A nanobody against a Desulfobacterales cofactor biosynthesis domain protein

The target is a dinitrogenase iron-molybdenum cofactor biosynthesis domain-containing protein from Desulfobacterales. Its site combines a helical face, a stretch of strand and the neighboring loops. The binder is a nanobody of 117 residues, numbered sequentially rather than by an antibody scheme. Every structure and binding outcome here is computed, not measured.

Target: MKIALTVWEDRISPVFDVANRLLLADIKQGRMVKTSLMEINPGSLPQLVEIFKRMGISVLICGAISEIPANIISDGGIQLIPFISGKTDHILDAYIIGKPIMPAFAMPGVKRCRRRRGQLLPLSGNEPNRGKRPGRVSS

Starting nanobody: QVQLVESGGGLVQAGGSLRLSCAASGITVSDFGMAWYRQDPGKQRALVARIYDDGYILYDDSVKGRFTISRDNAKNTVHLQMNSLKPEDTAVYYCNARLLRPRADYWGQGTQVTVSS

Structure prediction before any mutation:
Amino acid sequence: MKIALTVWEDRISPVFDVANRLLLADIKQGRMVKTSLMEINPGSLPQLVEIFKRMGISVLICGAISEIPANIISDGGIQLIPFISGKTDHILDAYIIGKPIMPAFAMPGVKRCRRRRGQLLPLSGNEPNRGKRPGRVSS
Amino acid sequence: QVQLVESGGGLVQAGGSLRLSCAASGITVSDFGMAWYRQDPGKQRALVARIYDDGYILYDDSVKGRFTISRDNAKNTVHLQMNSLKPEDTAVYYCNARLLRPRADYWGQGTQVTVSS
Repeated sequence: MKIALTVWEDRISPVFDVANRLLLADIKQGRMVKTSLMEINPGSLPQLVEIFKRMGISVLICGAISEIPANIISDGGIQLIPFISGKTDHILDAYIIGKPIMPAFAMPGVKRCRRRRGQLLPLSGNEPNRGKRPGRVSS
Repeated sequence: QVQLVESGGGLVQAGGSLRLSCAASGITVSDFGMAWYRQDPGKQRALVARIYDDGYILYDDSVKGRFTISRDNAKNTVHLQMNSLKPEDTAVYYCNARLLRPRADYWGQGTQVTVSS
């Protein structure tokens, strides 16, 4: 199986919507057999989903993500694991051995989604200033 | 040239303990994600534990609370203390040293652990 992570240096990128790099991991028989980096353009999400399908990528692990990009990715048949923080290799190994990524690597303050007032709230994005350090503003 | 040499395997009764050691040369263990994997007959290698360069530690759920991974930087070695051993812990145990960037993935030759009932 193949999975993708939005990354900055050795960590999950804090915000998917401005991420420009994916780590691609090829996992066979419980081991990571290959990794590569791919540059991405967050403004081209339908194209990104097509690339994921062609490459056989079925899972995306990322940081904070807006509702519209999250829906585009999920509607494209890609399993989205959002609002994740931490070192990329920690998260990869946890995923490979079947440990739940949530809540172990959840951004601080993120909770599971709950239905409220007849509206579906699939992602806990209501704490962007608490969900991650303000790395995007500290440049 | 990189070498990882495992030792400390053997036969032990259920409920017993073993300590595996991995002596590394050609690398510094504190720079790598050092791990123990095990391979059951007819199966692929599976991660048992990893200790990362920053000191974070990951265990497979089946060994958590019974096994302890540790690193001795002065001796350039990694250990796996295995307590409360069960027959299902019987496997060949491999030392692994890994980096994602630059890509590096080194393996030892393996050491047999056999747990009798």

In the starting model, the nanobody's CDR2 lies along the target helix bearing D89, H90, D93 and I97, while CDR3 reaches the strand residues M32 and L37. Each variant is compared with the parent, the best design up to that point.

What D53T and R103D do together is sharply reduce predicted binding. In the parent, CDR2 residue D53 grazes target K87, and CDR3 residue R103 hydrogen-bonds to the backbone of target M32. The variant has no reliable docked structure, so the loss cannot be traced to either mutation. The parent stays.

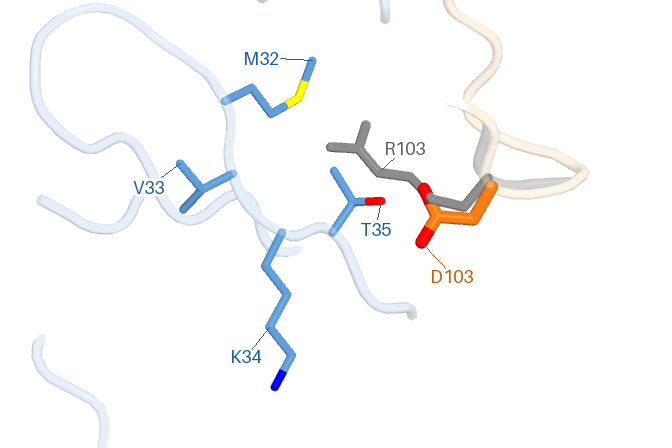
R103D near target M32, V33, K34 and T35, overlaid on the parent's pose, with the old side chain gray, the new one orange and target residues blue. Each close-up shows one of several predicted models, with close polar atoms joined by dashes; some don't hold up in repeat predictions, and the text doesn't count them.

Against the parent, the L100P variant loses on predicted affinity. L100 in CDR3 rests against target M32 and D89, whereas proline makes no lasting contact. Binder Y56 picks up target F105, but R101 leaves target L37 and R103 loses its bond to M32. Proline probably both shortens the hydrophobic reach and constrains the loop. Leucine is retained.

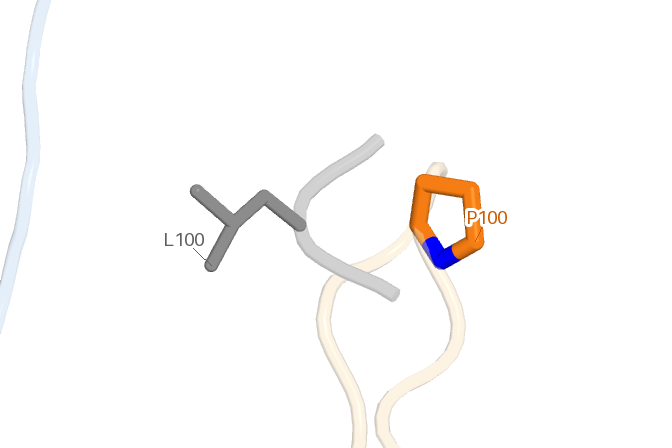
L100P, with the parent overlaid on the variant's pose and no target residue near enough to draw.

Predicted affinity following D31S, L100I and R103D increases. Position 31 in CDR1 is off the interface before and after. I100 keeps the contacts with target M32 and D89, adds L23 and T35, and forms a backbone hydrogen bond to T35. D103 gives up arginine's bond to M32 and only brushes K34 and T35. In CDR2, D53 gains a salt bridge to target K87, though it also approaches the like-charged D89, and D54 gains a hydrogen bond to H90. Branched isoleucine may fit the strand better, but its share is not isolated. This variant becomes the parent, showing that D103 is acceptable in this setting.

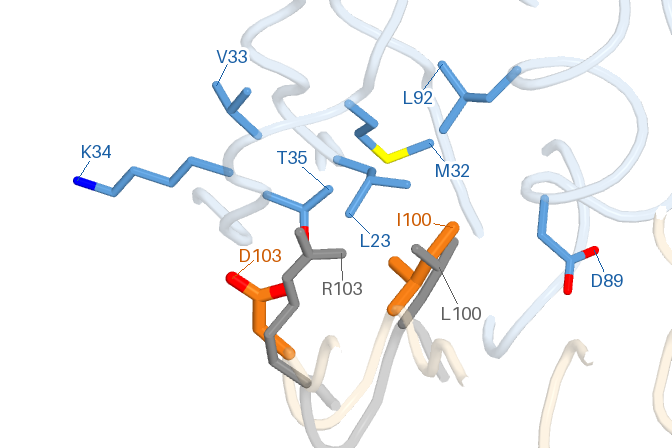
L100I and R103D among target L23, M32, K34, T35 and D89.

As far as predicted binding goes, the combination of L58G, D103T and D105W is highly detrimental. L58 in CDR2 covers target D93, I97 and K99, while D103 and D105 in CDR3 lightly touch the strand, the latter at R31. The variant cannot be placed with confidence. Glycine removes a hydrophobic cover and tryptophan adds bulk, either of which might matter. None of the three is kept.

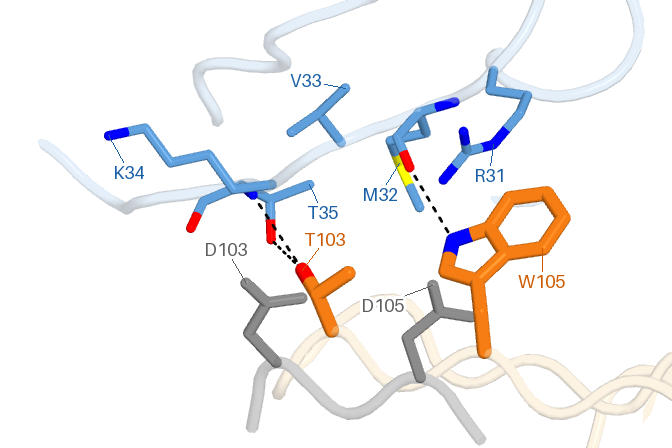
D103T and D105W beside target R31 through T35.

With Y52A, D54N and Y56F in place, modelled binding is much weaker than for the parent, which is retained. These CDR2 positions all meet the helix. Y52 lies against target D89, H90 and D93 and hydrogen-bonds to D93; D54 pairs with K87 and bonds to H90; Y56 leans on H90. No dependable pose emerges, plausibly because a ring, a charge and hydroxyl groups leave a polar patch all at once.

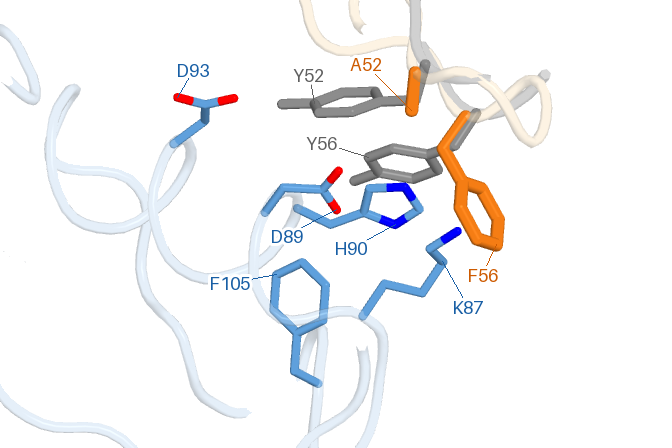
Y52A and Y56F overlaid on the parent's pose, near target K87, D89, H90, D93 and F105.

What Y56N, L58Y and R98I do is greatly reduce expected binding. They remove the ring beside target H90, enlarge the side chain over I97, and eliminate the salt bridge from CDR3 residue R98 to target D93. With no settled pose to inspect, their effects cannot be separated, and the parent is unchanged.

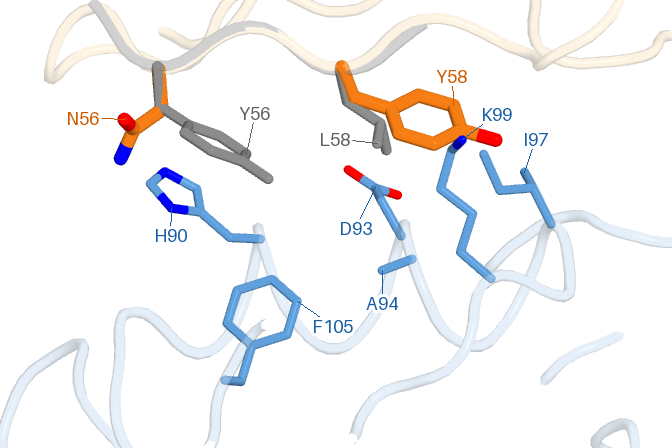
L58Y and Y56N overlaid on the parent's pose, near target H90, D93, I97 and K99.

Against the parent, the A104L variant wins on predicted affinity. Neither side chain at this CDR3 position touches the target consistently, but neighboring D103 now sits against target T35. The larger residue may help position the loop, an indirect effect that the contacts only suggest. A104L is carried forward.

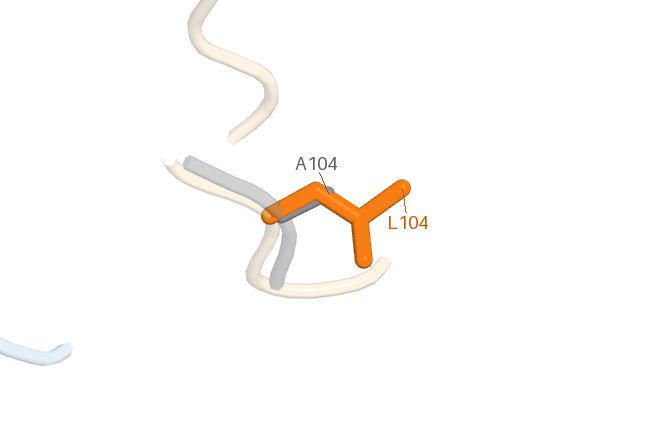
A104L, with no target residue close enough to be shown.

Computed affinity following D53E, Y59F and I100L decreases. E53 loses the salt bridge to target K87 yet remains near the negative D89. F59 in CDR2 preserves the hydrogen bond to target K99, which uses the backbone and needs no tyrosine hydroxyl. L100 keeps M32, D89 and its backbone bond to T35, but no longer packs against L23 or T35. Uncompensated repulsion and a looser fit are both possible causes. The parent stands.

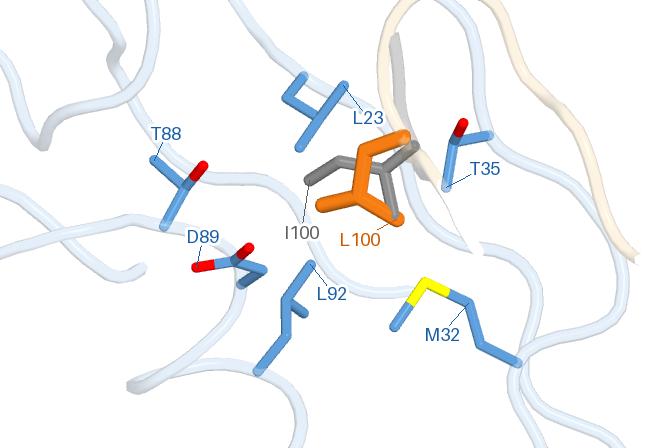
I100L with target L23, M32, T35 and D89.

For predicted binding, R50P, Y52V and R98S are jointly very detrimental. In the parent, R50 in CDR2 forms a salt bridge with target D93, Y52 hydrogen-bonds to the same carboxylate, and R98 now bonds to the backbone of M32. The replacements are poorly suited to those roles, and proline may also distort the nanobody's strand. The variant yields no trustworthy pose and is discarded.

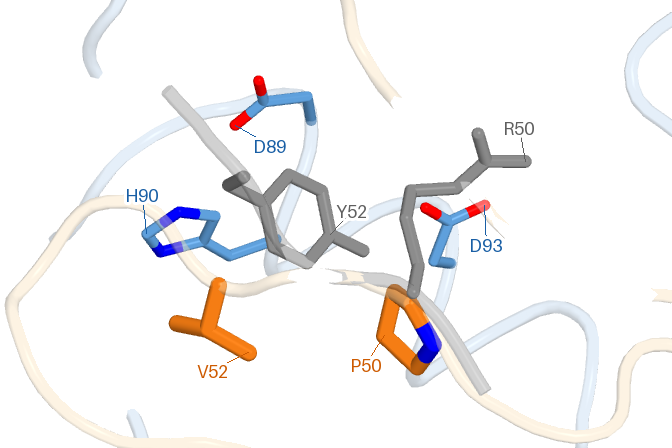
Y52V and R50P overlaid on the parent's pose, facing target D89, H90 and D93.

With Y56E, R98F and R101M in place, binding is expected to be far weaker than for the parent. Y56 had rested on target H90, and R98 had bonded to M32. R101 in CDR3 had bonded to the backbone of target E9 and lain against L37, close to the like-charged R21. The variant's placement is uncertain. Adding an acid and removing both arginines may suit the acidic helix poorly, but this is conjecture. The mutations are dropped.

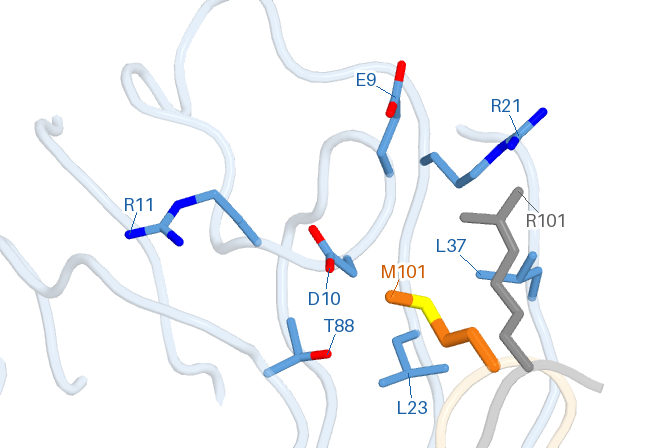
R101M overlaid on the parent's pose, near target E9, R21, L23 and L37.

What R50N and D103E do is cut predicted binding severely. N50 still hydrogen-bonds to target D93, but the charge pairing is gone. D103 had nestled against target T35 and bonded to its backbone, whereas the longer glutamate only skims V33, K34 and T35. The nanobody shifts: P102 moves onto M32, K34 and T35, while I100 stops packing against M32 and T35. Charge at 50 and length at 103 may each help hold the pose. The parent is kept.

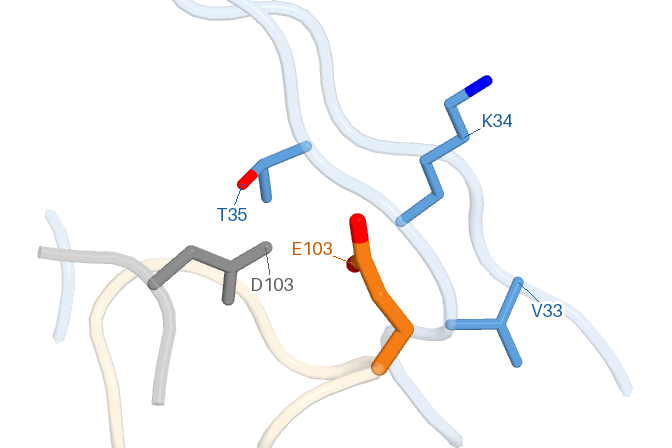
D103E near target V33, K34 and T35, with the parent overlaid on the variant's pose.

Against the parent, the variant with Y52I, D53N and Y59L loses heavily on modelled affinity and is not kept. In the parent these residues engage the target helix, K87 and K99, respectively; the variant has no credible pose. Every replacement of Y52 so far accompanies a large loss, which suggests that its ring and hydroxyl matter, although it never changes alone.

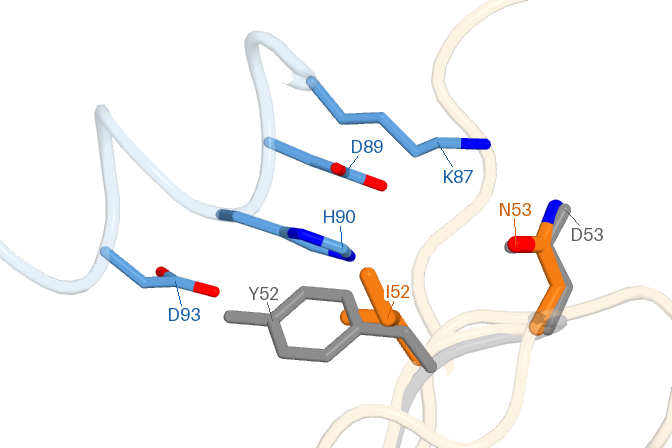
Y52I and D53N overlaid on the parent's pose, near target K87, D89, H90 and D93.

Predicted affinity following R101F is roughly maintained. Phenylalanine gives up the hydrogen bond to target E9, escapes the repulsion from R21, and packs against L23 as well as L37. These effects seem to cancel, so this part of the site accommodates either chemistry. The parent keeps R101.

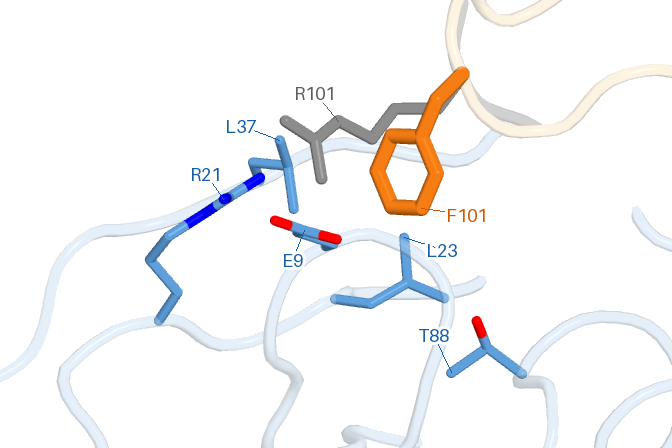
R101F among target E9, R21, L23 and L37.

As far as computed binding goes, D53S with L99N is beneficial. Serine makes no persistent target contact, shedding both the salt bridge to K87 and the unfavorable approach to D89. Position 99 in CDR3 stays off the interface. Relief of repulsion may outweigh the lost bridge, since D54 also pairs with K87, but an effect of N99 on the loop is equally possible. Both mutations enter the parent.

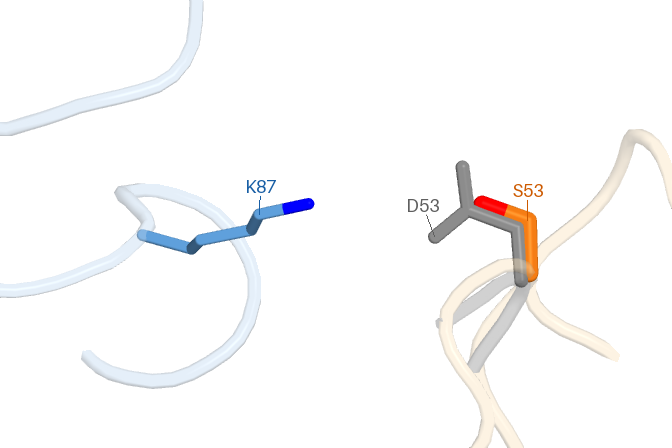
D53S beside target K87.

With F32Y in place, predicted binding is about the same as for the parent. This CDR1 residue has no stable target contact in either form, so the added hydroxyl apparently finds no partner there. Phenylalanine remains.

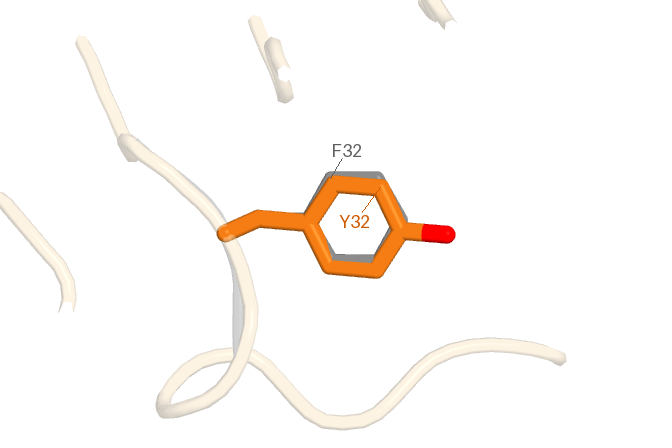
F32Y, with no target residue within drawing range.

The best design carries D31S, D53S, L99N, L100I, R103D and A104L. It has a confidently modelled interface and is predicted to bind far better than the starting nanobody.

Final nanobody: QVQLVESGGGLVQAGGSLRLSCAASGITVSSFGMAWYRQDPGKQRALVARIYSDGYILYDDSVKGRFTISRDNAKNTVHLQMNSLKPEDTAVYYCNARNIRPDLDYWGQGTQVTVSS

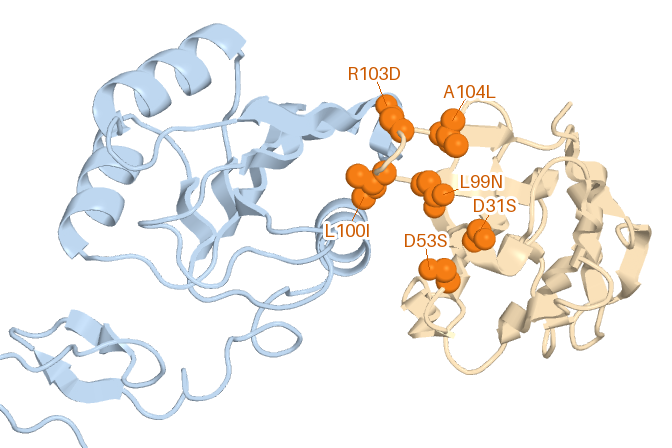
The final complex, with the target pale blue, the nanobody pale orange and the side chains that differ from the start as orange spheres.

On the target's helical face, the predictions favor keeping CDR2's contacts: a positive R50 and a hydrogen-bonding aromatic Y52 at target D93, an acidic D54 at K87 and H90, an aromatic Y56 on H90, and a hydrophobic L58 over I97. The binder's Y59 backbone and D61 side chain hold target K99. Along the strand, they favor R98 bonding to M32, a branched hydrophobic I100 against M32 and T35, and a short D103 bonding to T35. Position 101 accepts arginine or phenylalanine. Away from direct contact, leucine is preferred to alanine at 104, and serine at 53 does well alongside N99.

The predictions disfavor proline at 100, and variants that strip the partners of target D93 or H90, or lengthen the acid at 53 or 103. Apart from the proline, these warnings come from combined mutations, so they apply more firmly to the groups tested than to any single residue.